# Ribonuclease Z and a nanobody: learning an interface one mutant at a time

The target is ribonuclease Z from bacteria, and the binder is a nanobody; each chain is numbered sequentially.

Target sequence: MQVHFIGSGDAFGSGGRFNTCFHLSGREANFLIDCGASSLIALRQQQIDLNAIQSILVTHFHADHFGGLPFFMLDAQFHSRRTAPLTVAGPAGIEDRYRQLTELMFPGSSATTPRFPLHFIELVAGAGQQVGALEVDAFEVNHGNAGGPFHGYRVTVEGRTIAYTGDTEWTDSLVDLARDTDLFIAEAYFHEKRVKLHLDHASLTANLGRLEARRIVLTHMSPDMIGRPLAPPFEAARDGLRIAL

Starting nanobody: QVQLVESGGGSVQAGGSLRLSCAASGRTFSDYIYAWFRQAPGKERENVAVISPDGDDTYYAESVKGRFTISRDNAKNTVYLQMNSLKPEDTAVYYCAALEIRKDGDQYYILGFYWGQGTQVTVSS

Predicted structure:
Amino acid sequence: MQVHFIGSGDAFGSGGRFNTCFHLSGREANFLIDCGASSLIALRQQQIDLNAIQSILVTHFHADHFGGLPFFMLDAQFHSRRTAPLTVAGPAGIEDRYRQLTELMFPGSSATTPRFPLHFIELVAGAGQQVGALEVDAFEVNHGNAGGPFHGYRVTVEGRTIAYTGDTEWTDSLVDLARDTDLFIAEAYFHEKRVKLHLDHASLTANLGRLEARRIVLTHMSPDMIGRPLAPPFEAARDGLRIAL
Amino acid sequence: QVQLVESGGGSVQAGGSLRLSCAASGRTFSDYIYAWFRQAPGKERENVAVISPDGDDTYYAESVKGRFTISRDNAKNTVYLQMNSLKPEDTAVYYCAALEIRKDGDQYYILGFYWGQGTQVTVSS
Repeated sequence: MQVHFIGSGDAFGSGGRFNTCFHLSGREANFLIDCGASSLIALRQQQIDLNAIQSILVTHFHADHFGGLPFFMLDAQFHSRRTAPLTVAGPAGIEDRYRQLTELMFPGSSATTPRFPLHFIELVAGAGQQVGALEVDAFEVNHGNAGGPFHGYRVTVEGRTIAYTGDTEWTDSLVDLARDTDLFIAEAYFHEKRVKLHLDHASLTANLGRLEARRIVLTHMSPDMIGRPLAPPFEAARDGLRIAL
Repeated sequence: QVQLVESGGGSVQAGGSLRLSCAASGRTFSDYIYAWFRQAPGKERENVAVISPDGDDTYYAESVKGRFTISRDNAKNTVYLQMNSLKPEDTAVYYCAALEIRKDGDQYYILGFYWGQGTQVTVSS
């Protein structure tokens, strides 16, 4: 399994980083976790074969996590001329939210029949949900009340387990999310400052003994966080980072 | 498995100094990241300082920067926390922690976490 950080940034372009998008690939698996507003540009820059992506997991309905879907689909329809099936999985309402977003950004697009099979799966908080070859455990996280439901994901595929917090303040469900993972990807928006609805490096460090993951990579950083020293064993994400599992 | 034993705790007046020690026994000392944590009554446990296996990289919480120093002596299998300019808000139980790692280049693979039993530090005004 390879985990490729296509975009490691926040909603504001901090550090010139692209919006959240993780590309995960193995012998058979090929999927994204999130597809933010700038993610298609970043995927092109990394020369990712877009038609080989089988599924996209969406954590929540904020533009820096799902706002790239209209661009991804427009490319698939008219530029890359996709024929392979695609599954988009996310919180309750994923299909309706996508269709509203696409129609708003590209008027008339909702009347277009995709040239490829397009499927939607609603993920609910709970274990053992299937998205193709993926076993997905969805965790409810705390990111407010607009643009939800808000999910963290634990994905088991090809003998590896990868978890991503999504956007959230510290919540004890993150302990279960991280447990026995090969890779735990966590938001660390500020270095020491605690703000409502976002994780910070200090909160993660204080809970380090409860995060039972083999590797911990921090992402979604504000300007305060970018380039700051990390407590070992934390690693900093960056655009283009590749992790072999 | 590693065993961790803290010592050097006690009572001190504000402005004073204490040196905590953490004796590690078991596996090779150099295969571990060491850290100090503390927990005040009614508060969550917080990280104080972290030191890399070779001792070249250290991290300090902002509340203790410039006052506390973490160090390690690989020959004695011991980790230290030198605490200077102590304040009443430094009063807590202090815990030594060891993170067993495997290093691959600049990256750490975490294999296990181990905790000491803690030592009390009390700073009176």

Structures and outcomes here are all computed, not measured: each change in binding reflects how a structure prediction model rates that mutant's interface.

## 1. Y59Q + L99P + Y109R

Q: What happens when the starting nanobody takes Y59Q in CDR2 together with L99P and Y109R in CDR3?

A: This mutant is predicted to bind far more weakly, so the start remains the running best. Originally, Y59 hydrogen-bonds to the target's E192 and lies against H201, T205 and A231; L99 touches P233; Y109 contacts and hydrogen-bonds to R215. The model finds no dependable placement for the mutant. Placing R109 near the target's R215 may add charge repulsion, but the three replacements cannot be judged separately.

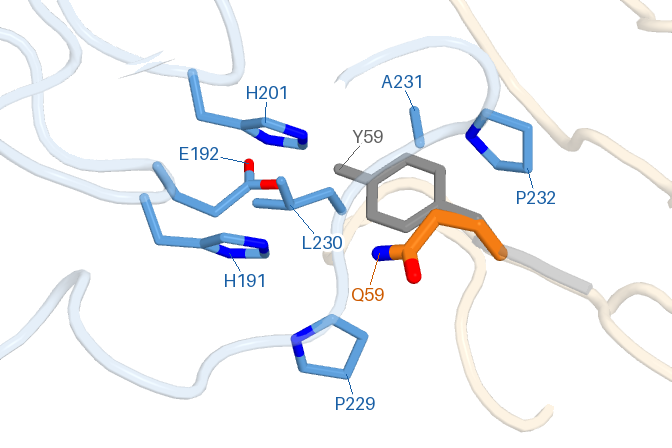
Y59Q laid onto the earlier design's pose, with the old side chain gray, the new one orange and target residues including E192, H201 and A231 blue. In every panel, a dashed line is a polar contact in that particular model; the description keeps to bonds found in a majority of the models.

## 2. Y109Q

Q: What does Y109Q, a single replacement in CDR3, do to the starting design?

A: It scores about level with the running best, which stays unchanged. Y109 contacts the target's R215 and hydrogen-bonds to it; Q109 only grazes R214 and R215. The contacts lost do not show up as a predicted loss, which suggests that the tyrosine contributes little here.

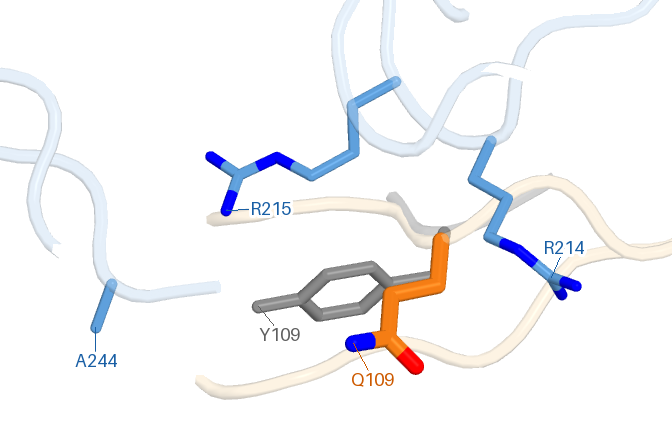
Y109Q beside the target's R214, R215 and A244.

## 3. Y32D + D106N + Y108F

Q: How does the start respond to Y32D in CDR1 combined with D106N and Y108F in CDR3?

A: There is a plain predicted gain, and this mutant becomes the running best. Position 32 has no steady target contact before or after. N106 gains a light touch on the target's R215, while F108 keeps the contact with P233 that Y108 makes. Elsewhere, F37 loses its contact with A206 and Q107 its packing against R215. Removing the negative charge of D106 also removes a possible partner for R215, so the contacts don't explain the gain, and no single replacement can claim it.

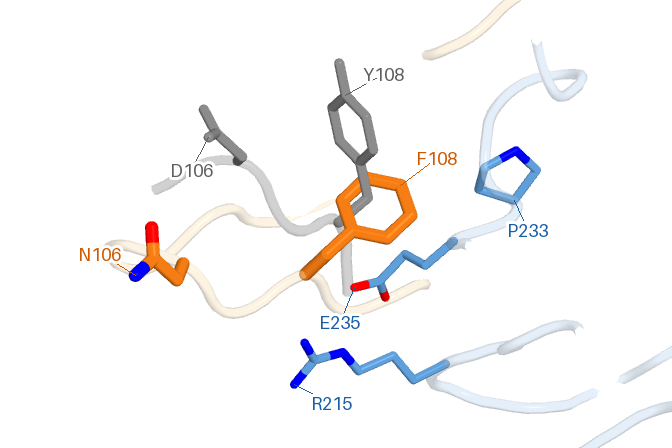
Y108F and D106N near the target's R215, P233 and E235.

## 4. L99R

Q: What if L99, in CDR3 of the running best, becomes arginine through L99R?

A: The mutant scores far below the running best and is not carried forward. L99 rests against the target's P233, whereas R99 has no reliably modelled position. A likely reason is that a long, charged side chain suits this greasy contact poorly.

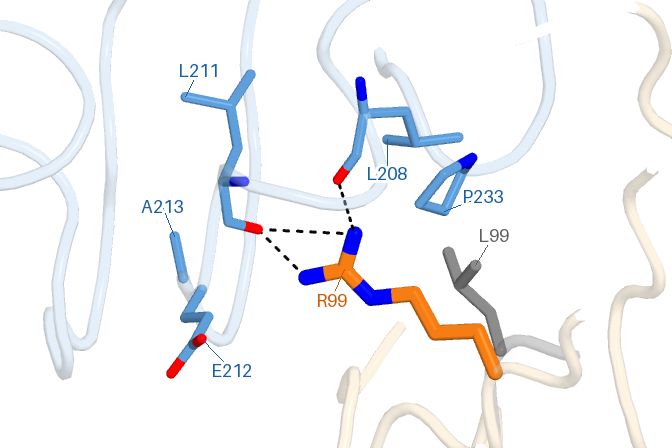
L99R near target residues including L208, E212 and P233.

## 5. Y59R

Q: Can Y59R, in CDR2, use the acidic E192 on the target?

A: It does form a salt bridge there, yet it is predicted to bind much more weakly, and the running best stands. Y59 hydrogen-bonds to E192 and covers H201, T205 and A231. R59 keeps only A231 besides its new charge pair. Nearby, V50 loses P232, although Q107 regains packing against R215. The salt bridge apparently does not repay the loss of the tyrosine's broad aromatic contact.

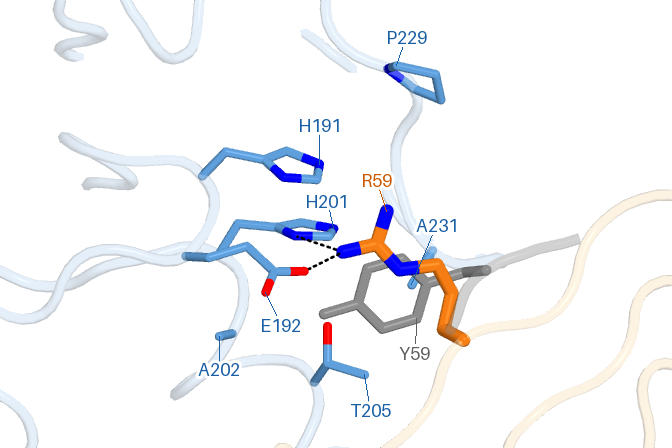
Y59R among target residues including E192, H201, T205 and A231.

## 6. L99F

Q: Does an aromatic side chain suit position 99 in CDR3, as tested by L99F?

A: A predicted loss follows, plain but not drastic, and the running best is kept. L99 contacts the target's P233; F99 reaches both P233 and L208. Meanwhile F113 gives up its own contact with L208, and Q107 gains a hydrogen bond to R215. The larger ring may be displacing F113 from a shared greasy patch.

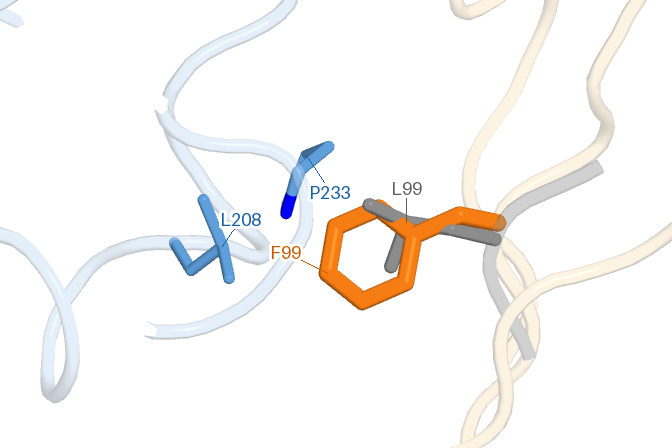
L99F against the target's L208 and P233.

## 7. Q107G

Q: What follows from Q107G, which removes the side chain of a CDR3 residue?

A: The predicted gain is large, and the mutant becomes the running best. The side chain of Q107 hydrogen-bonds to the backbone of the target's A244. G107 cannot make that bond and merely brushes R215. The listed contacts therefore don't account for the gain; one possibility is that the loop settles better without a side chain here.

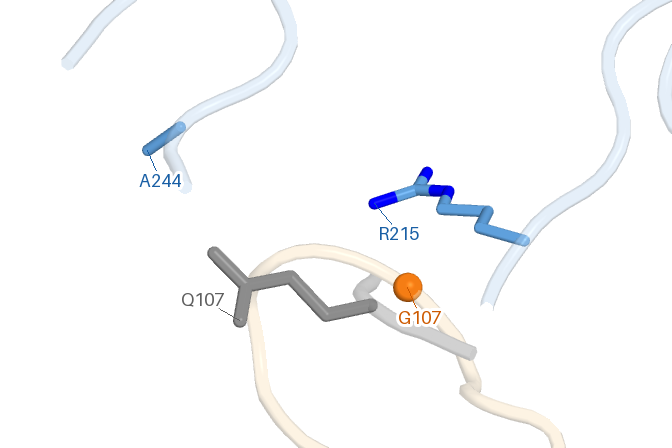
Q107G beside the target's R215 and A244.

## 8. S52F + L99V + G107R

Q: How does the running best tolerate S52F in CDR2 with L99V and G107R in CDR3?

A: Poorly: the mutant scores far below it and is dropped. Beforehand, S52 lightly touches the target's P232, L99 sits on P233 and G107 grazes R215. Afterwards, none of the three has a trustworthy modelled position. R107 would bring positive charge towards R215, a plausible source of repulsion, but the replacements come as a set and the blame cannot be divided.

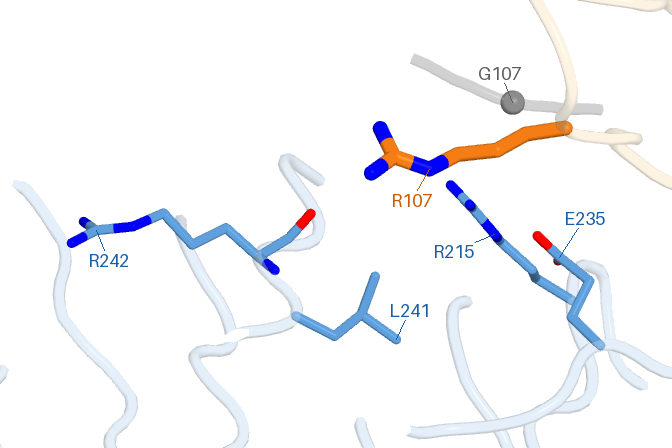
G107R laid onto the earlier design's pose, near target residues including R215 and E235.

## 9. L99I + G107H + L111K

Q: What do L99I, G107H and L111K do when all three enter CDR3 together?

A: The mutant is predicted to bind far more weakly, leaving the running best in place. The whole nanobody shifts on the target. I99 trades P233 for L208, H107 loses the light contact with R215, and K111 moves from grazing R214 to grazing E212. F37 exchanges L208 and G209 for A206, and E44 loses R210, while Y59 gains H191 and E62 gains E192. The new contacts evidently don't compensate, but which replacement causes the shift is unknown.

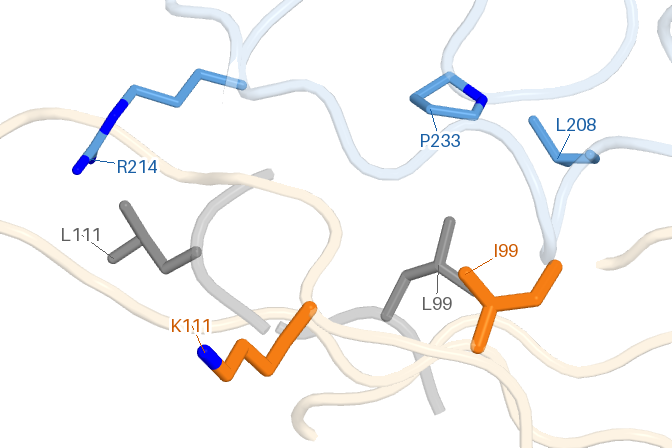
L99I and L111K near the target's L208, R214 and P233.

## 10. N106E + F108L + F113L

Q: Can the CDR3 of the running best accept N106E, F108L and F113L at once?

A: The prediction barely moves, and the running best is retained. N106's backbone hydrogen bond to the target's R215 disappears, leaving E106 lightly touching E235. L108 still covers P233. L113 keeps G209 but loses L208, while Y109 gains a hydrogen bond to R215. Gains and losses may offset one another, so this result does not show that each replacement is harmless alone.

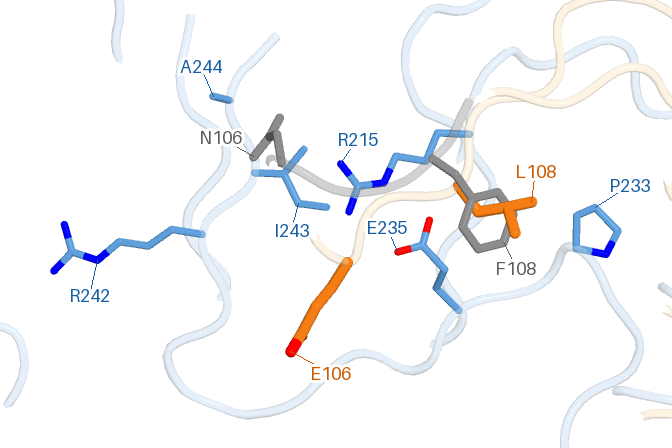
F108L and N106E near target residues including R215, P233 and E235.

## 11. Y109I

Q: What does Y109I do, putting an aliphatic side chain at this CDR3 position?

A: It scores above the previous design, a plain gain, and is now the running best. Y109 packs against the target's R215, and its side chain hydrogen-bonds to the backbone of A244; I109 only skims R214. At the same time, D104 gains a salt bridge with R215 and a hydrogen bond to it through its own backbone. The smaller, nonpolar side chain may leave R215 freer to pair with the acidic D104.

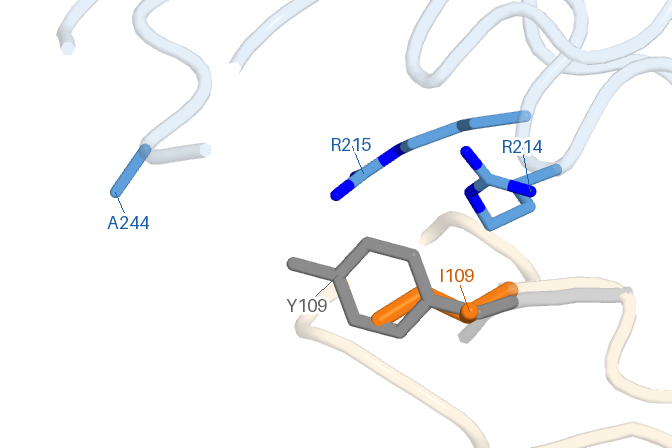
Y109I beside the target's R214, R215 and A244.

## 12. F113W

Q: Is a larger aromatic useful at position 113 in CDR3, as F113W supposes?

A: The model predicts weaker binding, so the running best holds. Both F113 and W113 lie against the target's L208 and G209, and the contacts therefore don't explain the loss. Tryptophan's extra bulk may simply fit less well.

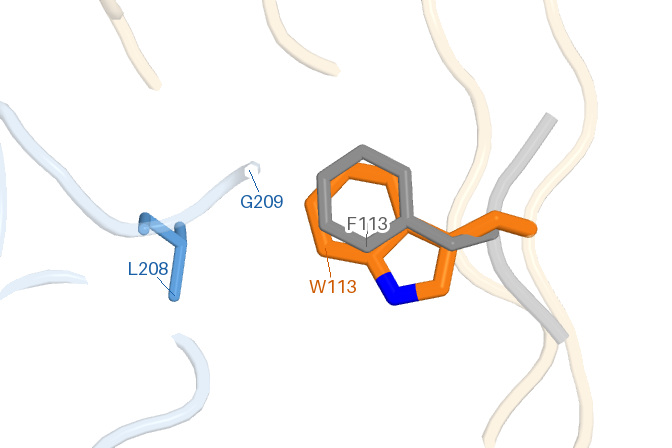
F113W against the target's L208 and G209.

## 13. G107V

Q: What changes when G107V gives this CDR3 position a small greasy side chain?

A: Predicted binding weakens, and the running best is unchanged. G107 only grazes the target's R215 and E235, while V107 packs firmly against both, and I109 also gains R215. Yet D104 loses its salt bridge and backbone hydrogen bond to R215, and E44 loses its salt bridge with R210. More greasy contact seems a poor exchange for those polar links.

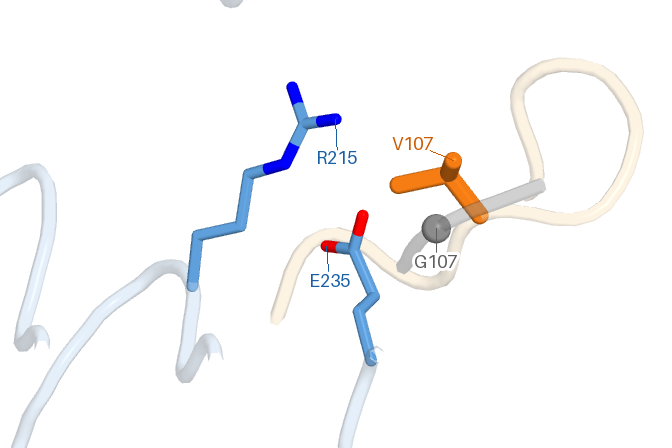
G107V beside the target's R215 and E235.

## 14. F108Y

Q: Does the hydroxyl restored by F108Y matter in CDR3?

A: Hardly at all: the mutant scores about the same, and the running best stays. Phenylalanine and tyrosine both rest on the target's P233. Either aromatic ring seems able to cover that proline.

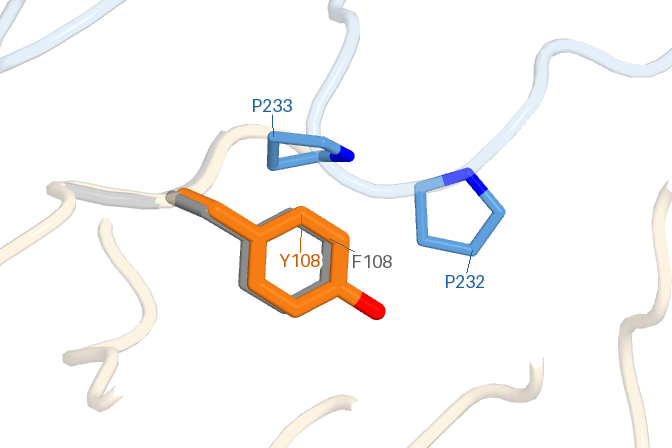
F108Y against the target's P232 and P233.

## 15. D104E

Q: Can D104E, which lengthens an acidic side chain in CDR3, stand in for aspartate?

A: Predicted binding is essentially level, and the running best is kept. D104 packs against the target's R215, with a salt bridge and a backbone hydrogen bond; E104 retains only the packing. The lost links would suggest a penalty that the prediction doesn't show. Keeping the negative charge near R215 may be enough.

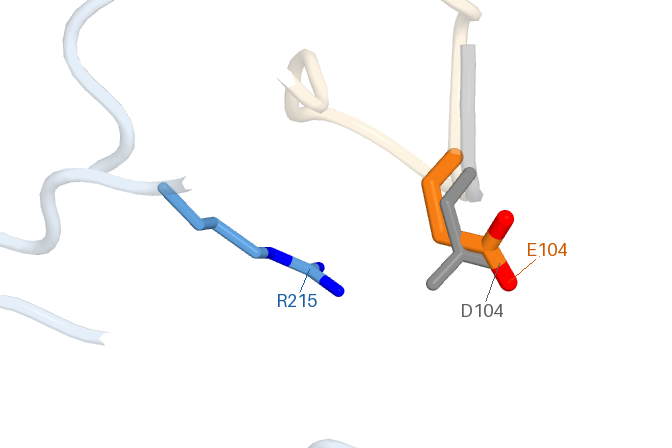
D104E beside the target's R215.

## 16. I110E

Q: What happens when I110E puts a charge in the middle of CDR3's contact surface?

A: The predicted loss is large, and the running best remains. I110 packs against the target's R214 and P233 and pairs with R214 backbone to backbone. E110 has no placement the model can settle on. The likely problem is a charged group replacing a greasy one beside P233.

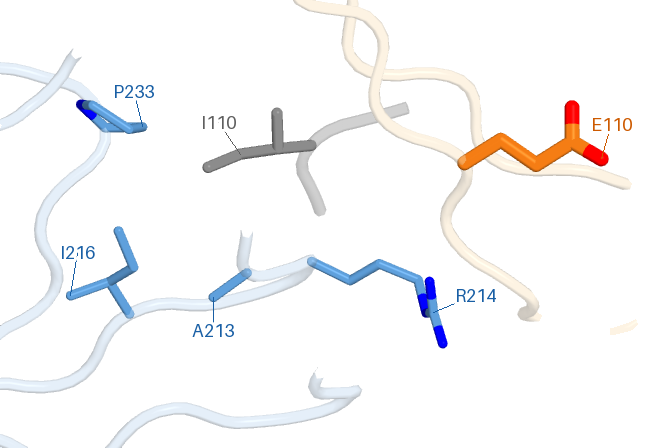
I110E laid onto the earlier design's pose, near the target's A213, R214, I216 and P233.

## 17. D104W

Q: What if D104W replaces the acidic CDR3 residue with a large aromatic?

A: This mutant is predicted to bind far more weakly, and the running best is left as it is. D104's salt bridge, backbone hydrogen bond and packing with the target's R215 give way to slight contact with R215 and A244, though I109 gains R215. Losing the negative charge opposite that arginine is a reasonable explanation, with added bulk another.

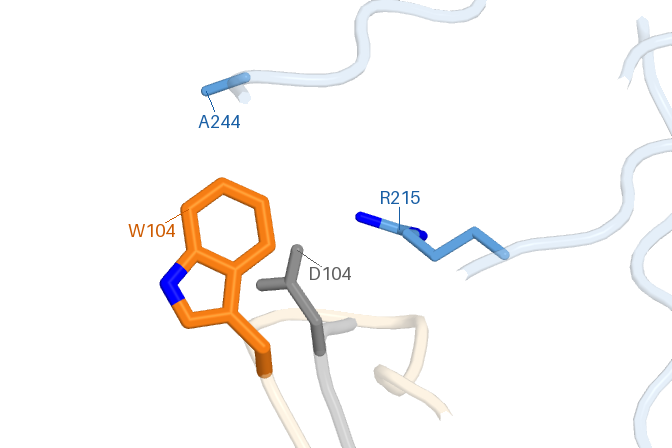
D104W beside the target's R215 and A244.

## The design that emerges

The overall best is the mutant from trial 11, carrying Y32D + D106N + Y108F + Q107G + Y109I. It is predicted to bind far more tightly than the start.

Final nanobody: QVQLVESGGGSVQAGGSLRLSCAASGRTFSDDIYAWFRQAPGKERENVAVISPDGDDTYYAESVKGRFTISRDNAKNTVYLQMNSLKPEDTAVYYCAALEIRKDGNGFIILGFYWGQGTQVTVSS

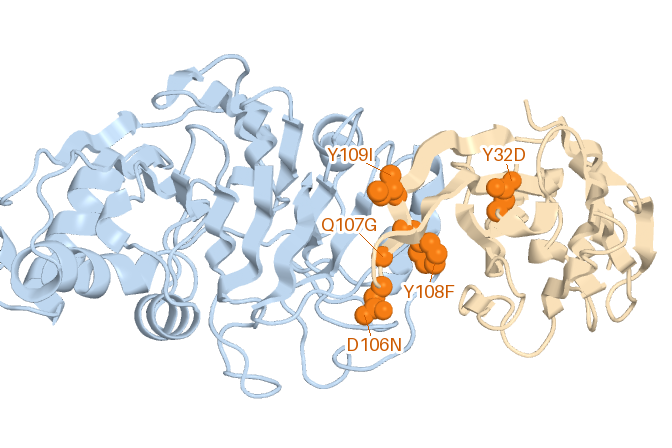
The whole final complex, with the target pale blue, the nanobody pale orange and the side chains that differ from the start as orange spheres.

## What this target wants from a binder

The predictions favor a greasy core against the target's P233 and L208. At position 99, leucine is the best choice seen: arginine and phenylalanine each score lower alone, and proline, valine and isoleucine appear only in losing combinations. I110 should stay greasy, since glutamate fails badly. Position 108 accepts phenylalanine or tyrosine, and leucine within a neutral combination. At 113, phenylalanine is favored over tryptophan; leucine is tested only in that same neutral set.

Around the target's R215, an acidic residue at 104 is favored: aspartate and glutamate score alike, tryptophan far worse. Glycine suits 107, where glutamine and valine score lower and arginine and histidine occur only in failed combinations. At 109, isoleucine improves on tyrosine, with no need for strong contact of its own.

In CDR2, keep Y59 for its broad contact with H201, T205 and A231; a salt bridge to E192 does not rescue arginine there. I33 and V50 also touch the proline stretch, P232 and P233, but neither is tested. Avoid charge in the greasy core, bulk at 107, and trading a well-fitted side chain for one extra contact. The gain that came with Y32D, D106N and Y108F remains shared among them.